Engineer: The target is an HTH domain-containing protein from Clostridium chauvoei, and the sequence I have may be only one domain of it. The binder is a nanobody of 113 residues.
Target sequence: MTGRVLIILRILSDKKIHTLEELSYKSEIPSSTIRRYINSFKDFGVEIESTRGPYGGYILKKFYYM
Starting nanobody: QVQLQESGGGLVQPGGSLRLSCAASGTVFSFVLSGWYRQAPGKERELVASIIGGGLTYYAESVEGRFTISRDNVKNTLYLQMNSLKPEDTAMYYCRDIYITSWGQGTQVTVSS

Predicted starting complex, target first:
Amino acid sequence: MTGRVLIILRILSDKKIHTLEELSYKSEIPSSTIRRYINSFKDFGVEIESTRGPYGGYILKKFYYM
Amino acid sequence: QVQLQESGGGLVQPGGSLRLSCAASGTVFSFVLSGWYRQAPGKERELVASIIGGGLTYYAESVEGRFTISRDNVKNTLYLQMNSLKPEDTAMYYCRDIYITSWGQGTQVTVSS
Repeated sequence: MTGRVLIILRILSDKKIHTLEELSYKSEIPSSTIRRYINSFKDFGVEIESTRGPYGGYILKKFYYM
Repeated sequence: QVQLQESGGGLVQPGGSLRLSCAASGTVFSFVLSGWYRQAPGKERELVASIIGGGLTYYAESVEGRFTISRDNVKNTLYLQMNSLKPEDTAMYYCRDIYITSWGQGTQVTVSS
């Protein structure tokens, strides 16, 4: 529920590339929902990059820490 | 339906401080990934600061070191402490959370020299 966004961010917090399928498997959240969350994250300054190719996926680039 | 209400704006001199508040109406709501935005006349709305989970934060370069975003989980309230205010900070300020997509009416901050 409200914690689903936090689950995705926790998986991404290792700063490694994760495929959408891997994110879905690890979180038990449907891929379409994860894609929607990732698209929304940029509106809040959460920098996630997507990369293509056989080793592609999503990678968290930066949370700014004070 | 949960609504967010901004407050705490006002008229202040350069160098002054204001604290903005964002309160949720309704019985139960928890901020998850939340942000403050501002819009000056004739400009696009821009993200000023955001906060997530255990207190990880983001700040726009123009406000870093001067503004602090925080939340009070007991009062279920989001705050923006604004210090060292400048005329370019003049704008209508809005809050959002990732689960609340509607904009409130905002709170006006005016910094006049």
Where does the nanobody sit, and what holds it there?

Analyst: Helix-turn-helix domains are best known for binding DNA. The site here combines helix residues, among them L6, L9, Y37, F41 and F44, with strand residues V46 and F63 and the loop residues G45, Y64, Y65 and M66. It is largely greasy and aromatic, with an acidic residue, D43, beside F44. Numbering runs sequentially along each chain, so it won't match standard antibody schemes.

In the starting model, binder L33 in CDR1 lies against target F41, F44 and V46. In CDR2, binder S50 hydrogen-bonds to the backbone of target F44, while I52, L56 and Y58 cover the patch around F63 to Y65. In CDR3, binder I98 sits among target V5, S40, F41 and F44, and Y99 reaches T2 and V5. Everything we discuss, structures and binding effects alike, is computed from models, and no experiment has tested it.

Engineer: Trial 1 combines L to W at position 33, S to M at position 50 and Y to L at position 58. I'm tempted to drop the trio from the panel. Would that mean missing a better binder?

Analyst: No, it is predicted to bind about the same, so the start remains the current lead. Binder W33 keeps F41 and F44 and adds V5 and S40, but gives up V46. M50 swaps a hydrogen bond for greasy contact with F44 and V46, and L58 moves to L9, F63 and Y65. The whole pose shifts, so gains and losses may simply offset each other.

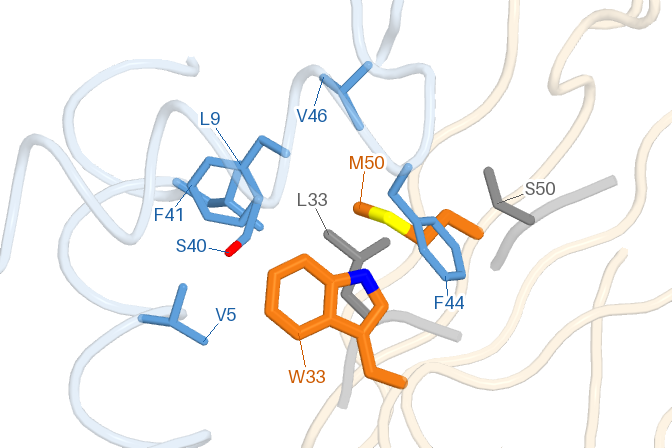
Close-up of L to W at position 33 and S to M at position 50, with the old side chains in gray, the new ones in orange and target residues including F41, F44 and V46 in blue. Here and below, any dashes link polar atoms that lie close in one sampled model; the text goes by what most predictions agree on, which may be fewer bonds.

Engineer: Trial 2 puts M at position 33 in place of L, and L at position 58 in place of Y. Is this pair likely to be harmful to binding?

Analyst: No, it is likely beneficial, and both substitutions carry forward into the current lead. Binder M33 stays on target F41 and F44 but leaves V46. L58 keeps G45 and trades Y64 for F63. Elsewhere, binder R96 gains a salt bridge with target D43. A plausible reason is that nonpolar side chains suit this greasy surface, though the pair doesn't show which substitution matters more.

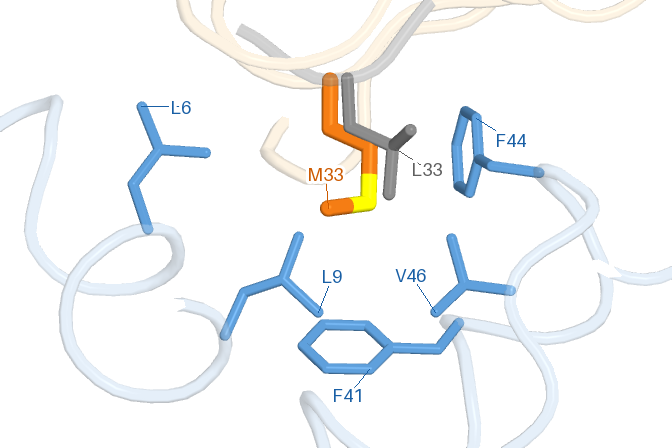
Close-up of L to M at position 33, with target residues L6, L9, F41, F44 and V46.

Engineer: Trial 3 has G to T at position 54 in CDR2 and Y to N at position 99 in CDR3. Is the pair expected to increase the affinity of the binder for the target?

Analyst: No; no change is expected, and the current lead stands. Position 54 has no steady contact before or after. Binder Y99 lies on target V5 and Y37 and hydrogen-bonds to the backbone of V5, whereas N99 hydrogen-bonds to the backbone of T2. The smaller polar side chain probably gives up aromatic contact but finds a new polar partner.

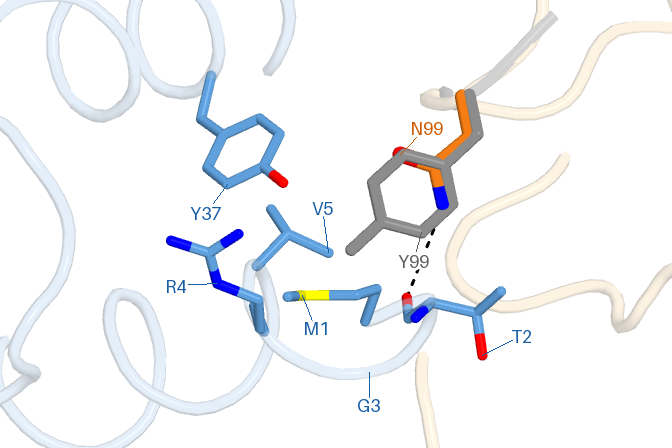
Close-up of Y to N at position 99, with target residues including T2, V5 and Y37.

Engineer: Trial 4 pairs S to A at position 34, in CDR1, with S to N at position 50. Is this variant a poorer binder of the target than the current lead?

Analyst: Yes, a far poorer binder by prediction, so neither substitution is kept. The model no longer gives a trustworthy placement, which leaves no new contacts to compare. In the current lead, binder S34 only grazes target F44, while S50 rests on F44 and hydrogen-bonds to its backbone. The contacts don't say which substitution does the damage.

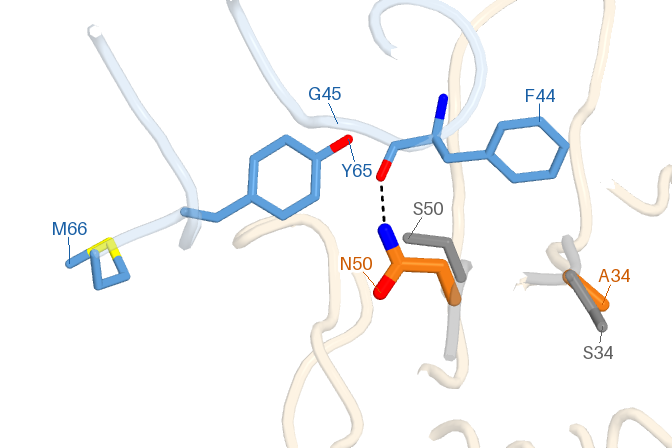
Close-up of S to N at position 50 and S to A at position 34, with target residues F44, G45, Y65 and M66.

Engineer: Trial 5 changes CDR2 at two places: I to L at position 52 and L to P at position 56. I would be grateful to learn whether this variant is expected to keep, gain or lose binding to the target.

Analyst: It is likely to gain binding, and both substitutions join the current lead. Binder I52 touches only target F63, whereas L52 also reaches L6, L9 and Y64. P56 leaves F63 for Y64 and M66. The broader greasy contact at position 52 is a likely contributor, but the two substitutions aren't separated.

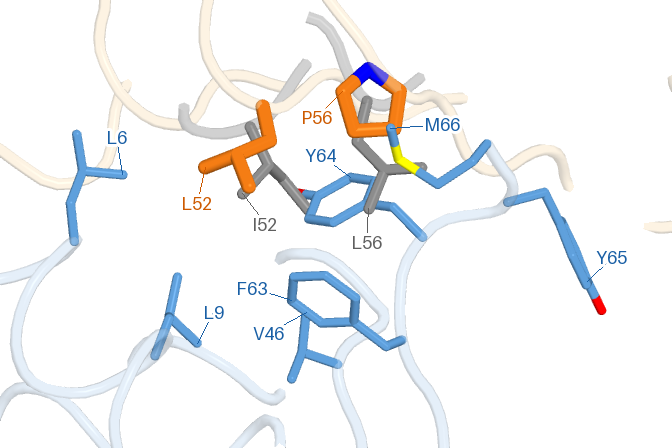
Close-up of I to L at position 52 and L to P at position 56, with target residues including L6, L9, F63, Y64 and M66.

Engineer: Trial 6 is a single substitution, S to M at position 34. I'm tempted to drop it from the panel. Would that mean missing a better binder?

Analyst: No, drop it; binding is predicted to decline sharply, and S34 stays in the current lead. Again the model finds no reliable placement. Binder S34 makes only a glancing contact with target F44, so the contacts don't explain so large a loss. Here, though, the substitution stands alone, so the predicted loss belongs to it.

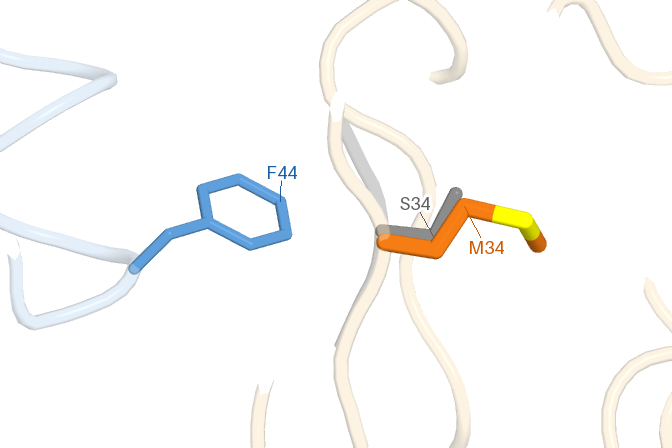
Close-up of S to M at position 34, with target residue F44.

Engineer: Trial 7 is S to N at position 50, by itself. Is it likely to be harmful to binding?

Analyst: No, it is likely beneficial, and N50 enters the current lead. Binder S50 touches target F44 and Y64, with hydrogen bonds to Y64 and the backbone of F44. N50 keeps F44, picks up Y65 and hydrogen-bonds to the backbone of G45. Binder M33 also gains V5 and L6 while losing Y64. Asparagine is larger than serine yet still polar, which may let it combine packing with a hydrogen bond.

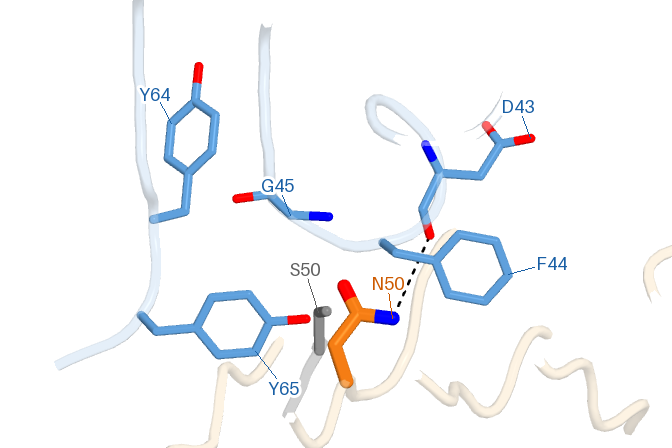
Close-up of S to N at position 50, with target residues D43, F44, G45, Y64 and Y65.

Engineer: Trial 8 turns to CDR3, with R to Y at position 96 and D to S at position 97. Is the pair expected to increase the affinity of the binder for the target?

Analyst: No; a large decrease is expected, and the current lead is unchanged. Binder R96 forms a salt bridge with target D43 and lies on F44, while D97 only brushes F44. The variant has no dependable pose. Tyrosine can't supply arginine's positive charge opposite D43, which may be part of the reason, though D97 changes too.

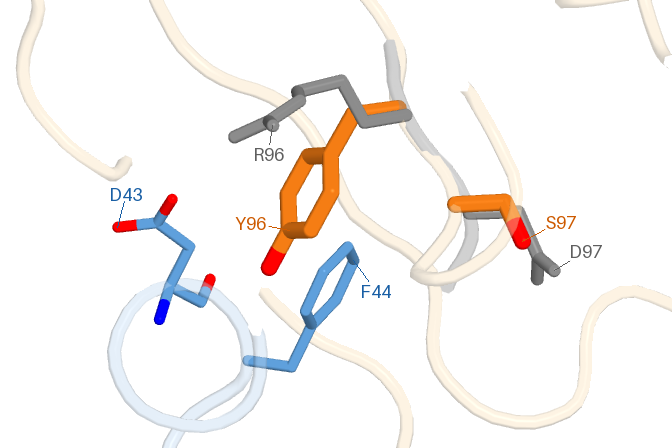
Close-up of R to Y at position 96 and D to S at position 97, the variant laid onto the earlier design's pose, with target residues D43 and F44.

Engineer: Trial 9 joins S to G at position 34 with I to P at position 98. Is this variant a poorer binder of the target than the current lead?

Analyst: Yes, a much poorer binder by prediction, so S34 and I98 both stay. Binder I98 is surrounded by target V5, Y37, S40, F41 and F44, and the variant's placement can't be trusted. Proline is smaller than isoleucine and probably fills that greasy pocket less well. The change at position 34 may contribute too, so the loss can't be assigned.

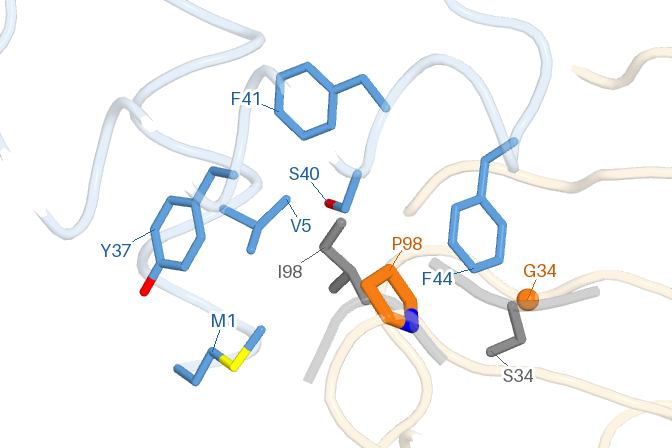
Close-up of I to P at position 98 and S to G at position 34, with target residues including V5, Y37, F41 and F44.

Engineer: Trial 10 has N to S at position 50 and T to S at position 101, in CDR3. I would be grateful to learn whether it is expected to keep, gain or lose binding to the target.

Analyst: It is likely to lose binding, and the current lead keeps N50 and T101. Binder S50 recovers its hydrogen bonds to Y64 and the backbone of F44, but loses Y65 and the bond to the backbone of G45. S101 loses T101's contact with F44, perhaps because serine lacks threonine's methyl group. M33 also leaves V5, L6 and L9. The decline at position 50 agrees with trial 7, read in reverse.

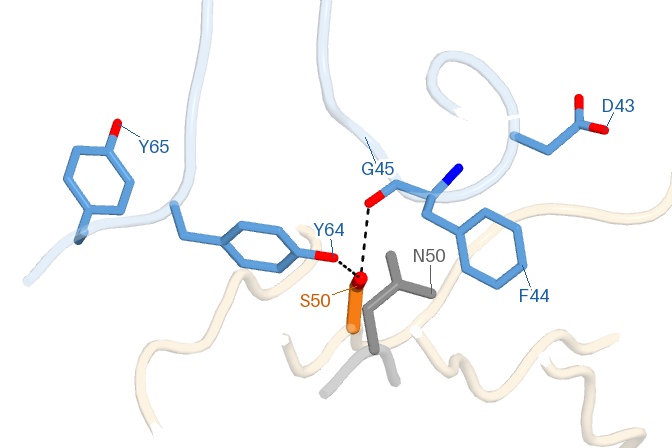
Close-up of N to S at position 50, with target residues D43, F44, G45, Y64 and Y65.

Engineer: Trial 11 makes two CDR2 changes, N to G at position 50 and L to Q at position 52. I'm tempted to drop the pair from the panel. Would that mean missing a better binder?

Analyst: No, drop it; binding is predicted to fall steeply, and the current lead holds. Binder G50 barely meets target Y65 and has lost both F44 and the hydrogen bond to the backbone of G45. Q52 keeps F63 and Y65 but loses L6. M33 gives up V5 and L6 as well. Glycine offers no side chain and glutamine is polar, so both probably suit their surroundings poorly.

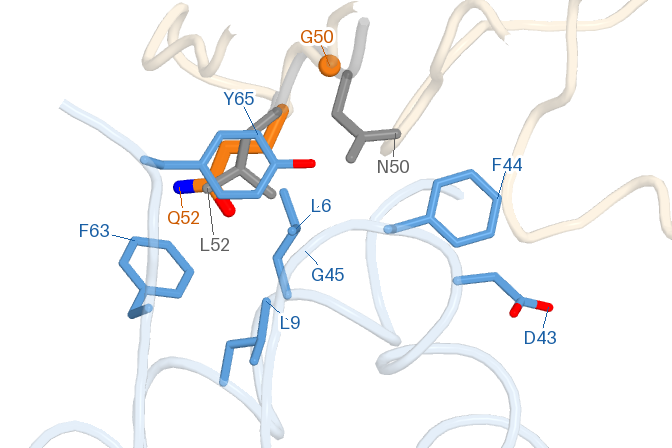
Close-up of L to Q at position 52 and N to G at position 50, with target residues including L6, F44, G45, F63 and Y65.

Engineer: Trial 12 has R to Y at position 96 and I to N at position 98. Is the pair likely to be harmful to binding?

Analyst: Yes, likely very harmful, so the current lead is untouched. Binder R96 holds target D43 and F44, and I98 holds V5, Y37, S40, F41 and F44. With both replaced, no pose can be relied on. Asparagine's polar side chain is probably a poor match for I98's greasy pocket, but the loss of arginine's charge is an equally reasonable suspect.

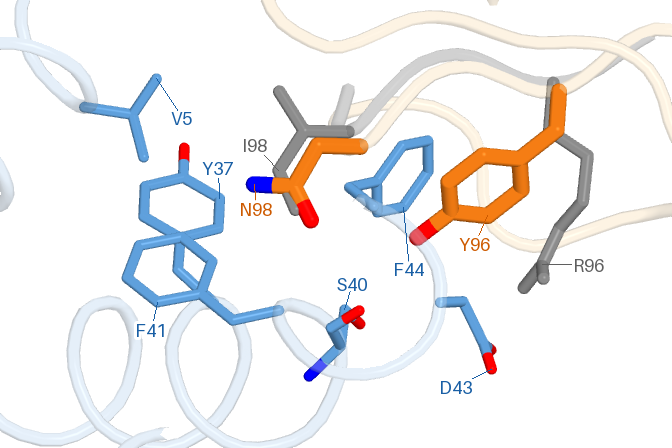
Close-up of I to N at position 98 and R to Y at position 96, the variant laid onto the earlier design's pose, with target residues including V5, F41, D43 and F44.

Engineer: Trial 13 combines N to S at position 50 with Y to D at position 99. Is it expected to increase the affinity of the binder for the target?

Analyst: No; a decrease is expected, and the current lead remains. Binder S50 hydrogen-bonds to target Y65 and the backbone of F44, but loses its packing on F44 and the bond to the backbone of G45. D99 keeps only a hydrogen bond to target Y37, without Y99's contacts to V5. The smaller side chain probably covers less of the surface, though position 50 may account for some of the loss.

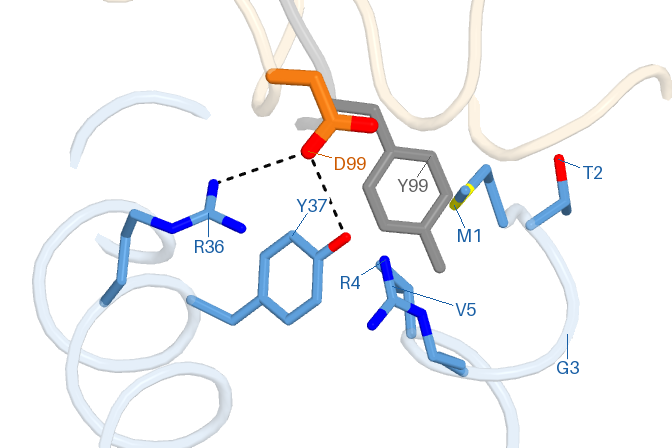
Close-up of Y to D at position 99, with target residues including T2, V5, R36 and Y37.

Engineer: Trial 14 brings together V to G at position 28 in CDR1, D to E at position 97 and Y to N at position 99. Is this variant a poorer binder of the target than the current lead?

Analyst: No, it is a better binder by prediction, and all three substitutions carry forward. Position 28 has no steady contact either way, and E97 only skims target F44, as D97 does. Binder N99 rests on T2 and Y37 and hydrogen-bonds to Y37, giving up V5. That polar contact may help, but D99 makes the same hydrogen bond in a losing pair, so it can't be the whole explanation.

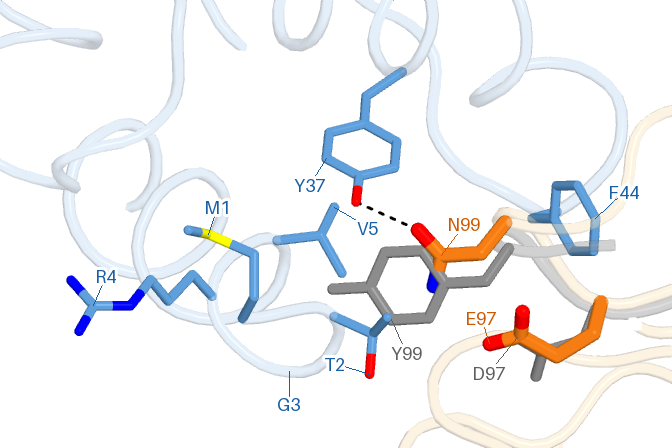
Close-up of Y to N at position 99 and D to E at position 97, with target residues including T2, V5, Y37 and F44.

Engineer: Trial 15 has V to L at position 32 in CDR1, L to M at position 58 and R to L at position 96. I would be grateful to learn whether it is expected to keep, gain or lose binding to the target.

Analyst: It is likely to lose binding, and by a wide margin, so none of the three is kept. In the current lead, binder V32 touches target G3 and L6, L58 touches Y64 and Y65, and R96 lies on F44. The variant yields no usable pose. Leucine removes the positive charge near D43, a possible factor, but the other two changes can't be cleared.

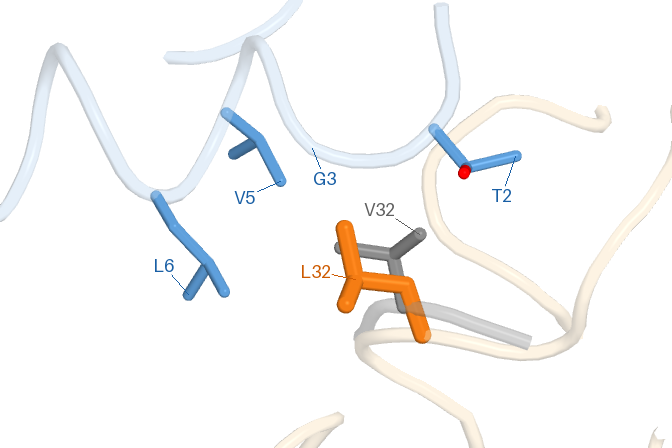
Close-up of V to L at position 32, with target residues T2, G3, V5 and L6.

Engineer: Trial 16 has G to V at position 35 in CDR1, and I to F at position 51 and P to V at position 56 in CDR2. I'm tempted to drop the trio from the panel. Would that mean missing a better binder?

Analyst: No, drop it; a severe decline is predicted, and the current lead keeps G35, I51 and P56. Binder V35 now presses on target F44, but F51 and V56 have no steady contact, and P56's hold on Y65 is gone. N50 no longer packs on F44, and M33 loses V5. Added bulk at positions 35 and 51 may disturb the neighboring contacts, but the trial can't single out one change.

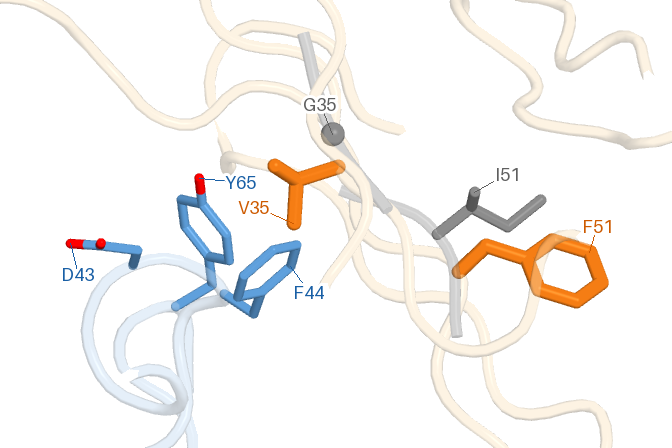
Close-up of G to V at position 35 and I to F at position 51, with target residues D43, F44 and Y65.

Engineer: Trial 17 has G to K at position 53 and G to T at position 54, both in CDR2. Is the pair likely to be harmful to binding?

Analyst: No, likely neutral, so the current lead keeps both glycines. Neither glycine has a steady contact, and binder K53 and T54 do no more than graze target L6. A charged or polar side chain probably gains little from a leucine.

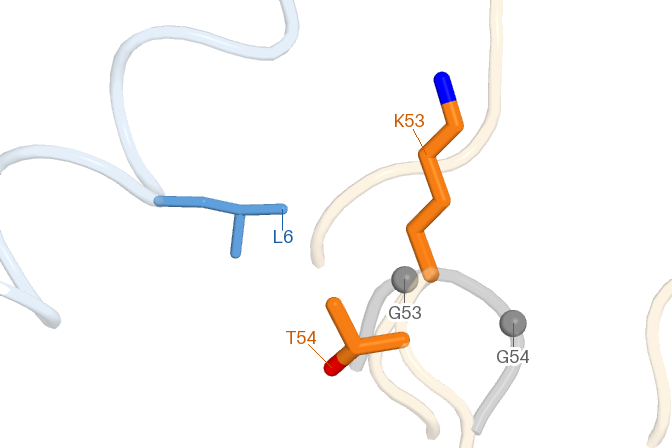
Close-up of G to K at position 53 and G to T at position 54, with target residue L6.

Engineer: Which design comes out best overall, and what separates it from the start?

Analyst: The lead from trial 14 does, and it is predicted to bind far better than the start. It carries G28, M33, N50, L52, P56, L58, E97 and N99.
Best design: QVQLQESGGGLVQPGGSLRLSCAASGTGFSFVMSGWYRQAPGKERELVANILGGGPTLYAESVEGRFTISRDNVKNTLYLQMNSLKPEDTAMYYCREINITSWGQGTQVTVSS

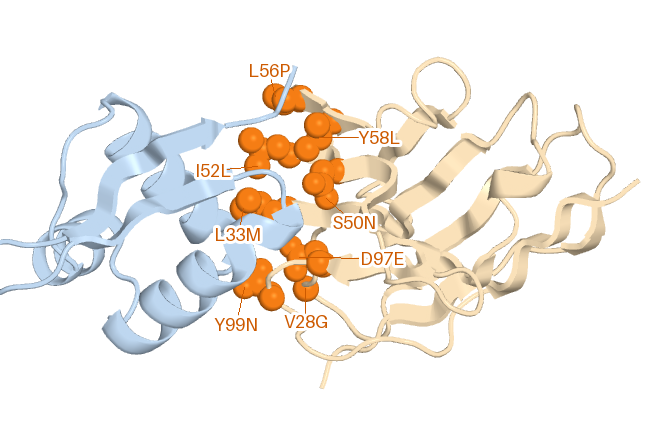
The whole final complex, with the target in pale blue, the binder in pale orange and the side chains that differ from the start as orange spheres.

Engineer: What does this target want from a binder?

Analyst: The predictions favor greasy side chains over its greasy surface. Binder M33 meets V5, L9, F41 and F44, L52 covers L6, L9, F63 and Y65, and I98 fills the pocket around F41 and F44. L58 and P56 fit the loop tyrosines, though each arrived with a partner.

At position 50 they favor a side chain that is polar but larger than serine. Asparagine wins there alone, and both returns to serine come with losses. R96 looks worth keeping near D43 and F44, since every trial replacing it fails badly, though always alongside other changes. Its salt bridge is absent from the final model, so charge may not be its only role. Asparagine at position 99 is acceptable, but its own benefit is unproven.

What to avoid is a polar residue at position 52 or 98, a glycine at position 50, and any change at S34, where methionine alone is enough to ruin the prediction for reasons the contacts don't reveal. Positions 53 and 54 tolerate change but offer little gain.